# Tuning a Minibinder Against a Bacteroidota DUF3791 Protein

The surface covered by the binder ran from a loop near the target's amino terminus across neighboring helices, mixing hydrophobic side chains with threonines and charged residues. The target was a DUF3791 domain-containing protein from Bacteroidota, and the binder was a helical miniprotein of 70 residues.

Target sequence: METRTLDKETINKVGFVTFIIEEFASAYKMNRRDSYRYLKKYGGIDYVFNNWRALHIDNPFWVVREMFDVCHNNGGYKK

Starting binder sequence: DLFTEEEIRAMTSFELIDRIIYHNVVNKVPFKEVVEAYKRGEGPPPDLSPRAQANWREMGFLIKVLAEQL

Co-folded model of the target and the binder:
Amino acid sequence: METRTLDKETINKVGFVTFIIEEFASAYKMNRRDSYRYLKKYGGIDYVFNNWRALHIDNPFWVVREMFDVCHNNGGYKK
Amino acid sequence: DLFTEEEIRAMTSFELIDRIIYHNVVNKVPFKEVVEAYKRGEGPPPDLSPRAQANWREMGFLIKVLAEQL
Repeated sequence: METRTLDKETINKVGFVTFIIEEFASAYKMNRRDSYRYLKKYGGIDYVFNNWRALHIDNPFWVVREMFDVCHNNGGYKK
Repeated sequence: DLFTEEEIRAMTSFELIDRIIYHNVVNKVPFKEVVEAYKRGEGPPPDLSPRAQANWREMGFLIKVLAEQL
């Protein structure tokens, strides 16, 4: 059997999650490592990953703000 | 730092995707380029540092295992 490849949906999902993590880092002036660690710790990555279909058609600004709210509700920083 | 093949094969699809995202975001491993290289059976560009090449190879293996699960 030849090497299996990832489907387009999975590729797009990974691309979207990565894009939003970078937008979050920019919005809150965090470096990439700190942004990843924070978002992973407080459930922001899980939120975007689990809801990517609804979120990927929304304004990235609103997605980033909602991601921050999710993290805050899980014990992260206040606004 | 890097996981063994055994550790990676034990990961769920979510854990595999999470590690791919980590490499893409934190280590700047270019996910879409790695996907295309993986399709061609190609390794990392030889001009990358040994550390960058190792991160690329881990992502390639993550993609392989993920593709086998999906």

Every structure and binding outcome here was computed, and none was checked by experiment. Each candidate carried one swap, chosen by a script and made in the incumbent, the best binder up to that point.

## Candidate 1: Lys39 to Arg

Lys39, in the binder's third helix, rested against target Thr5. Swapping it for Arg left computed binding about the same, and the incumbent stayed. Arg kept that contact and added a hydrogen bond to the backbone of target Leu6. Such a bond replaces one with water, which may explain why it brought no clear gain.

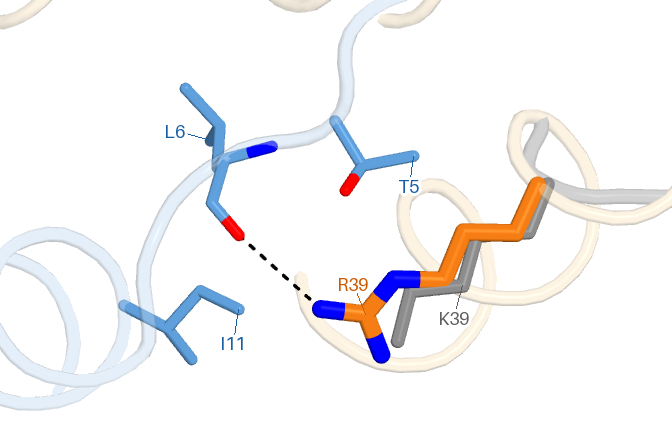
Binder Lys39 to Arg is shown near target Thr5, Leu6 and Ile11, with the old side chain gray, the new one orange and target residues blue. Here and below, any dashes link polar atoms that lie close in one sampled model; the text follows the consensus of the predictions, so the two can differ.

## Candidate 2: Phe31 to Tyr

This swap added a hydroxyl to binder Phe31, whose ring reached from the third helix to target Leu6, Ile11 and Val14. Computed binding went down, so Phe was retained. Tyr touched target Ile11, Val14 and Gly15 and hydrogen-bonded to the Ile11 backbone, but lost Leu6. Binder Val35 also met target Ile11. The new contacts probably did not repay the cost of putting a polar group in a hydrophobic patch and drawing the ring away from the leucine.

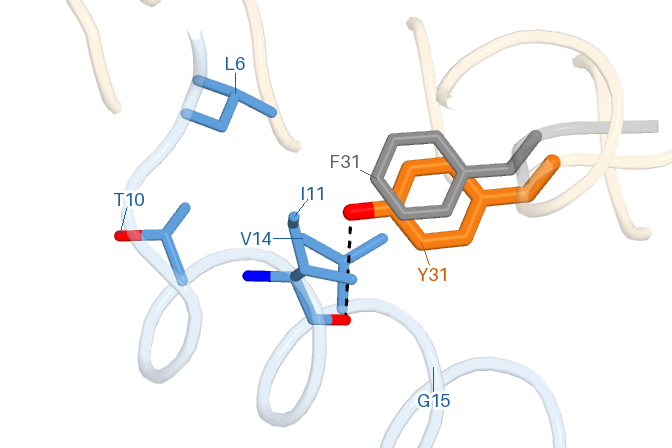
Binder Phe31 to Tyr is shown among target Leu6, Ile11, Val14 and Gly15.

## Candidate 3: Ile21 to Trp

In the binder's second helix, Ile21 nestled against target Val17 and Tyr36. Trp in its place was predicted to diminish binding greatly and was discarded. The candidate could not be placed reliably on the target, so its contacts were unknown. Most likely the broad indole ring needed more room than the site offered.

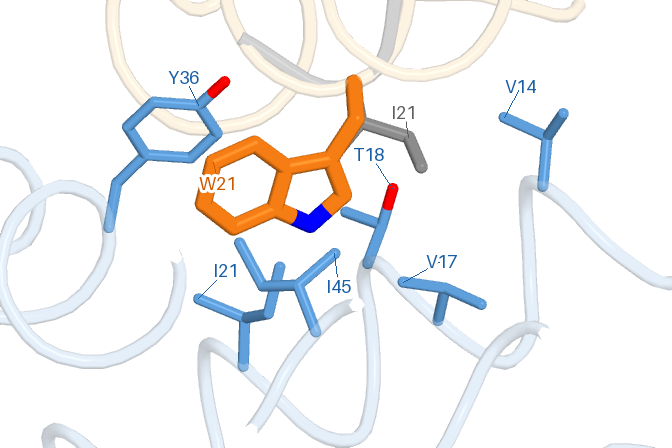
Binder Ile21 to Trp is overlaid on the earlier design's pose, near target Val14, Val17, Thr18 and Tyr36.

## Candidate 4: Val25 to Glu

Glu replaced binder Val25, a second-helix residue that touched target Thr18, Ile21 and Arg32 and hydrogen-bonded to that arginine through its backbone. Computed binding held roughly steady, and Val stayed.

Glu lay against target Ile21, Glu22 and Tyr36 and formed a salt bridge with Arg32, an attraction perhaps offset by the like charge of Glu22. Nearby, binder Asn24 traded its hydrogen bond to target Thr18 for a backbone bond to target Arg32. Farther off, binder Ala67 gained contact with target Leu6.

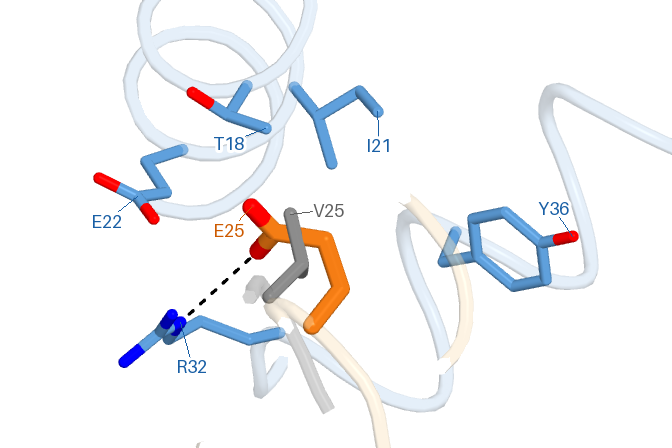
Binder Val25 to Glu is shown with target Ile21, Glu22, Arg32 and Tyr36.

## Candidate 5: Leu70 to Gln

The binder's last residue, Leu70, leaned on target Thr10. With Gln there, computed binding went up, and this candidate became the incumbent. Gln hydrogen-bonded to target Thr10 and the backbone of target Asp7, although binder Tyr38 lost its contact with target Thr5. An amide can both donate and accept hydrogen bonds, so it probably suited this polar spot better than a hydrocarbon did.

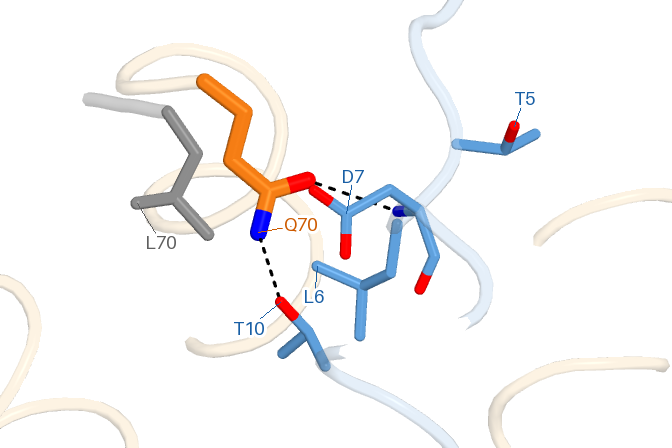
Binder Leu70 to Gln is shown beside target Thr5, Leu6, Asp7 and Thr10.

## Candidate 6: Ala67 to Glu

Ala67, in the binder's fourth helix, sat against target Arg4, Thr5 and Leu6. A swap to Glu made little difference to computed binding and was not kept. Glu formed a salt bridge with target Arg4 but lost Leu6, while binder Tyr38 gave up its contact with target Thr3 and its hydrogen bond to the Arg4 backbone. The gain and the losses appeared to cancel.

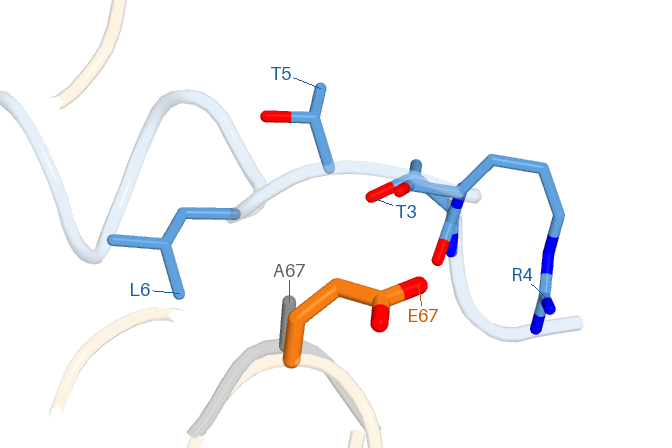
Binder Ala67 to Glu is shown along target Thr3, Arg4, Thr5 and Leu6.

## Candidate 7: Leu66 to Pro

Pro was introduced at binder Leu66, which contacted target Leu6 from the fourth helix. Computed binding went down steeply, and the incumbent stood. No dependable arrangement of the complex emerged. Proline lacks the amide hydrogen that a helix uses for its backbone bonds, so it may have distorted the helix as well as removing a hydrophobic contact.

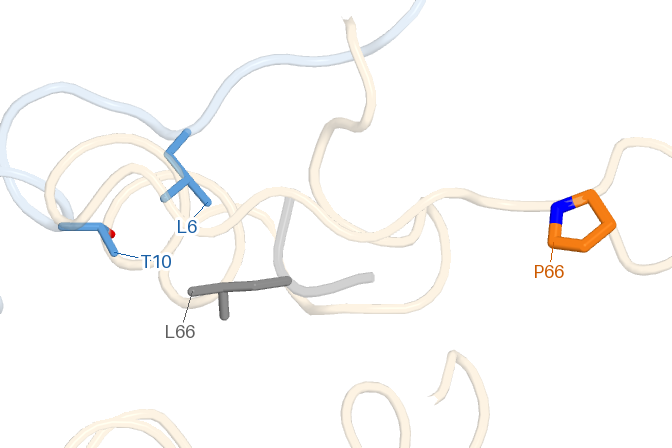
Binder Leu66 to Pro is overlaid on the earlier design's pose, near target Leu6 and Thr10.

## Candidate 8: Val25 to Thr

Binder Val25, still against target Thr18, Ile21 and Arg32, was changed to Thr. Binding was predicted to stay about level, so Val remained. Thr kept the contacts with target Thr18 and Ile21 and the backbone hydrogen bond to Arg32, but no longer pressed against that arginine. Target Thr18 gained contact with binder Ile21 and lost its hydrogen bond with binder Asn24. Thr has nearly the same branched shape as Val, which probably made it an adequate substitute.

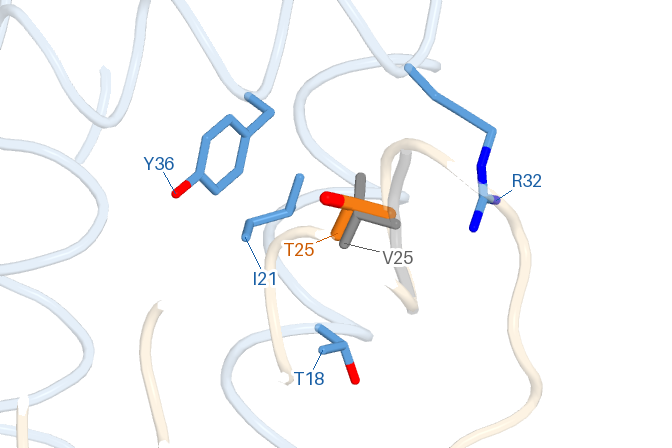
Binder Val25 to Thr is shown with target Thr18, Ile21, Arg32 and Tyr36.

## Candidate 9: Arg51 to Glu

This swap reversed the charge of Arg51, a residue in the binder's fourth helix with no lasting target contact. Computed binding scarcely moved, and the swap was dropped. Glu also failed to engage the target, suggesting that the position was too remote for its charge to matter.

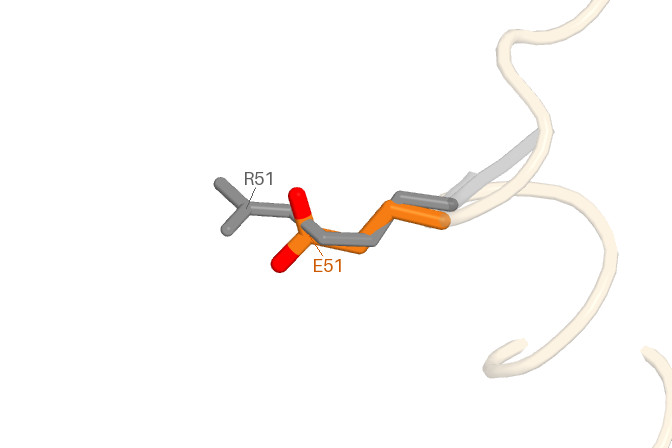
Binder Arg51 to Glu is shown with no target residue near enough to draw.

## Candidate 10: Ile17 to Val

Ile17, in the binder's second helix, touched target Thr10 and Phe49. Shortening it to Val had no clear effect on computed binding, and Ile was kept. Val lost the threonine but still reached the phenylalanine, so the threonine contact probably contributed little.

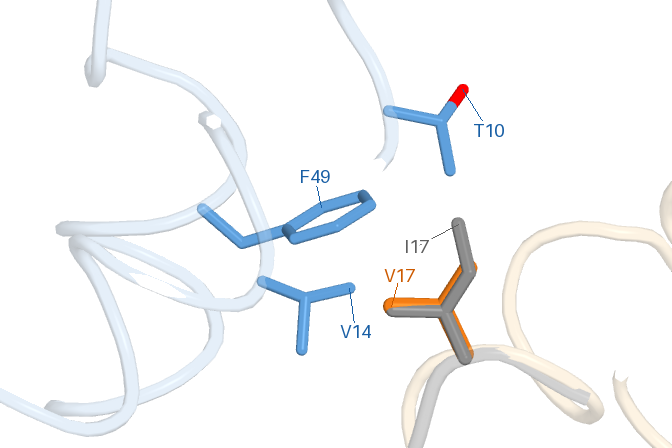
Binder Ile17 to Val is shown near target Thr10, Val14 and Phe49.

## Candidate 11: Asn24 to Ala

In the incumbent's second helix, Asn24 hydrogen-bonded to target Thr18 and, through its backbone, to target Arg32. The swap to Ala was predicted to boost binding, and it joined Gln70 in a new incumbent.

Ala simply rested against target Thr18, with neither hydrogen bond remaining, and binder Val35 gained contact with target Ile11. A methyl group may have fitted more easily than an amide that had to shed water. Ala also favors helices much more than Asn does, which could have steadied this segment.

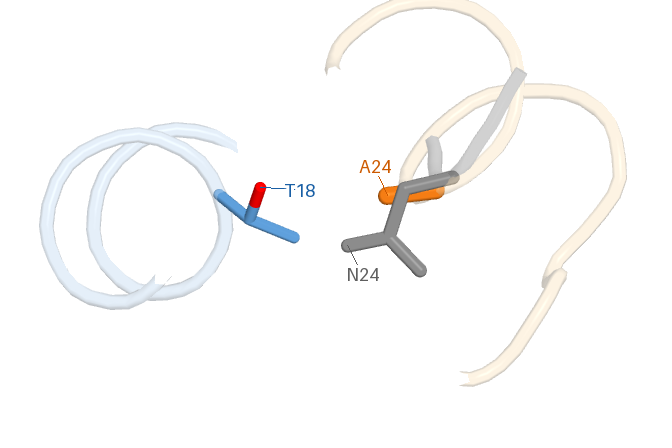
Binder Asn24 to Ala is shown beside target Thr18.

## Candidate 12: Asp47 to Glu

Asp47 lay in a binder loop, without persistent contact with the target. Lengthening it to Glu left computed binding essentially unchanged, and the incumbent stayed. Glu found no steady partner either, as might be expected for a conservative swap away from the interface.

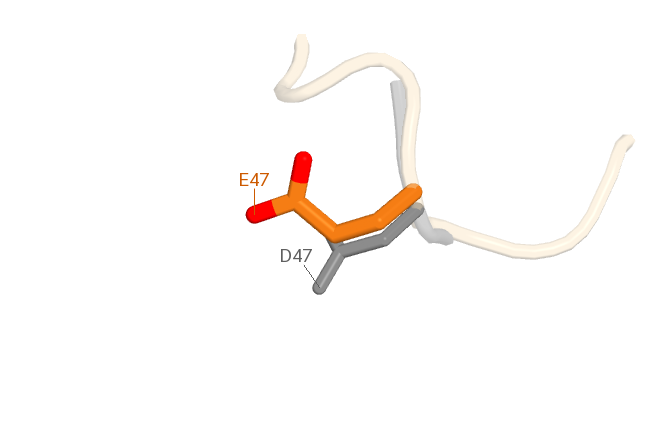
Binder Asp47 to Glu is shown with no target residue within drawing range.

## Candidate 13: Lys28 to Arg

Binder Lys28, in a loop, lay against target Arg32 despite their shared positive charge. With Arg substituted, computed binding was much as before, so Lys remained. Both the contact and the closeness of like charges persisted, and the target probably met much the same chemistry.

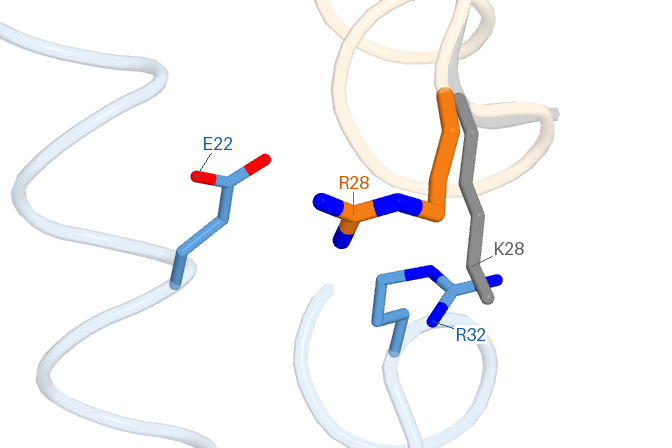
Binder Lys28 to Arg is shown near target Glu22 and Arg32.

## Candidate 14: Ala24 to Ser

Ser replaced binder Ala24, which touched target Thr18. The predicted effect on binding was negligible, and Ala was retained. Ser preserved the contact and added a hydrogen bond to the threonine. Since Asn had also made such a bond yet ranked below Ala, small size seemed to matter more here than hydrogen bonding.

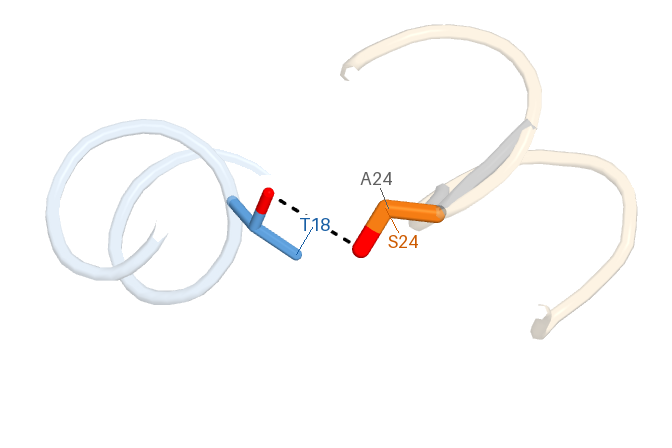
Binder Ala24 to Ser is shown beside target Thr18.

## Candidate 15: Lys28 to Glu

This swap reversed the charge of binder Lys28, the neighbor of target Arg32. Computed binding stayed about where it was, and the swap was not adopted. Glu kept the contact and turned the like-charge pairing into a salt bridge. The contacts did not explain the lack of gain, though screening by water could account for Lys, Arg and Glu all faring alike.

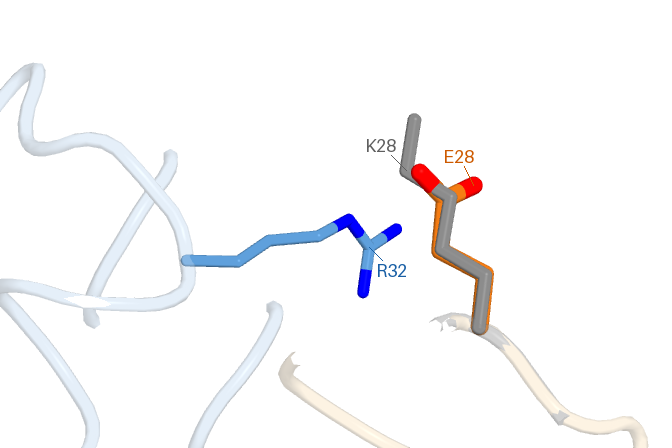
Binder Lys28 to Glu is shown next to target Arg32.

## Candidate 16: Val25 to Glu

Glu again replaced binder Val25, which touched target Thr18, Ile21 and Arg32, now in an incumbent carrying Ala24 and Gln70. Computed binding went down sharply, and Val was kept.

Glu sat near the like charge of target Glu22 with no salt bridge to Arg32. Binder Ala24, Val26 and Lys39 lost their contacts with target Thr18, Tyr36 and Thr5, respectively, although binder Ile21 gained one with target Thr18. Uncompensated repulsion probably shifted the binder. In Candidate 4, neighboring Asn24 may have helped accommodate Glu, but the two binders also differed at position 70, so the cause was not isolated.

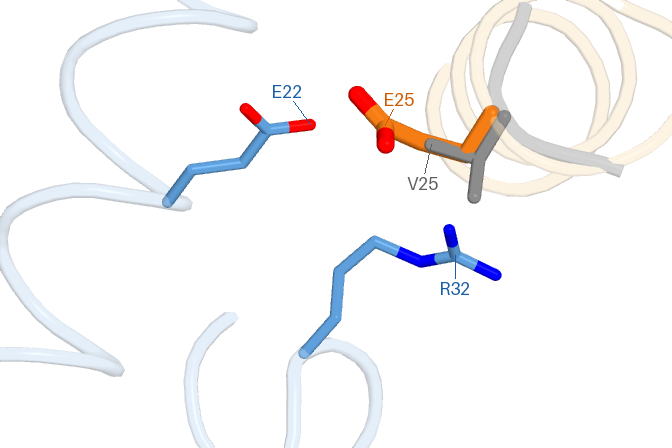
Binder Val25 to Glu is shown near target Glu22 and Arg32, with the old binder overlaid on the new pose.

## Candidate 17: Lys32 to Leu

Lys32, in the binder's third helix, only grazed target Ile11 and Gly15. Changing it to Leu produced no appreciable shift in computed binding, and the incumbent stood. Leu merely brushed target Ile11, while binder Val35 lost its contact with that residue. The position was probably too peripheral for a hydrophobic side chain to bury much surface.

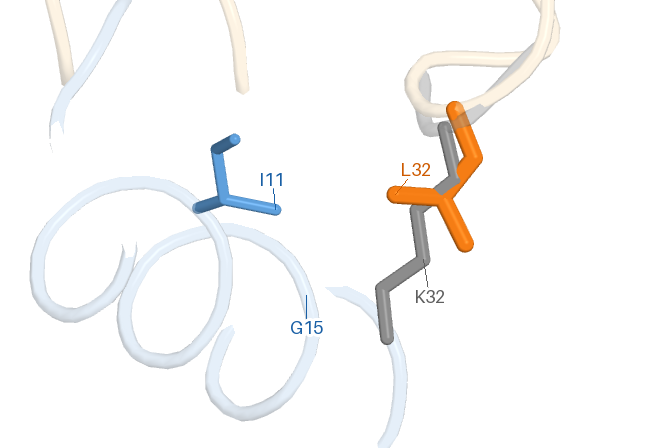
Binder Lys32 to Leu is shown near target Ile11 and Gly15.

## The final design and the target's preferences

The best design overall was Candidate 11, which combined Leu70 to Gln with Asn24 to Ala. Its modelled interface was confident, and its computed binding was far above that of the starting binder.

Final binder sequence: DLFTEEEIRAMTSFELIDRIIYHAVVNKVPFKEVVEAYKRGEGPPPDLSPRAQANWREMGFLIKVLAEQQ

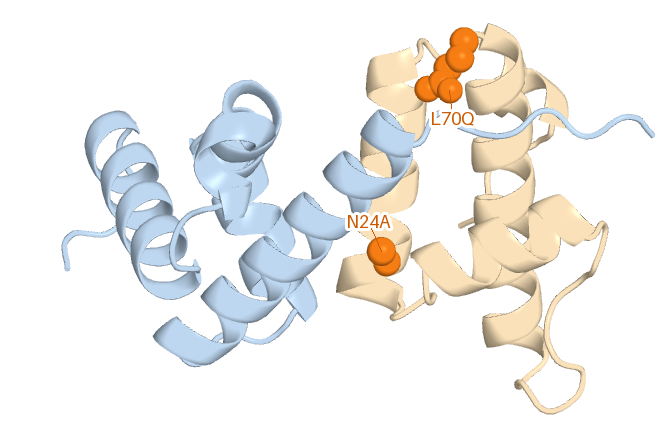
The whole final complex is shown with the target pale blue, the binder pale orange, and the changed side chains, Ala24 and Gln70, as orange spheres.

The predictions favored a hydrophobic center, with binder Ile21 on target Val17, binder Phe31 on target Leu6, Ile11 and Val14, and binder Leu66 on target Leu6. Near target Thr18, they favored a small residue at binder position 24 (Ala or Ser) and a compact, uncharged one at 25 (Val or Thr). At binder position 70, they preferred Gln, able to hydrogen-bond to target Asp7 and Thr10, while either Ile or Val at binder position 17 served against target Phe49. Binder Asp18, Tyr22, Val26, Val35, Tyr38 and Ile63 also lined the modelled interface, but were never varied.

Added salt bridges and swaps outside the interface brought no clear predicted gain. The predictions disfavored Trp at binder position 21, Tyr at 31, Pro within the helix at 66 and, in a binder carrying Ala24 and Gln70, Glu at 25 beside target Glu22.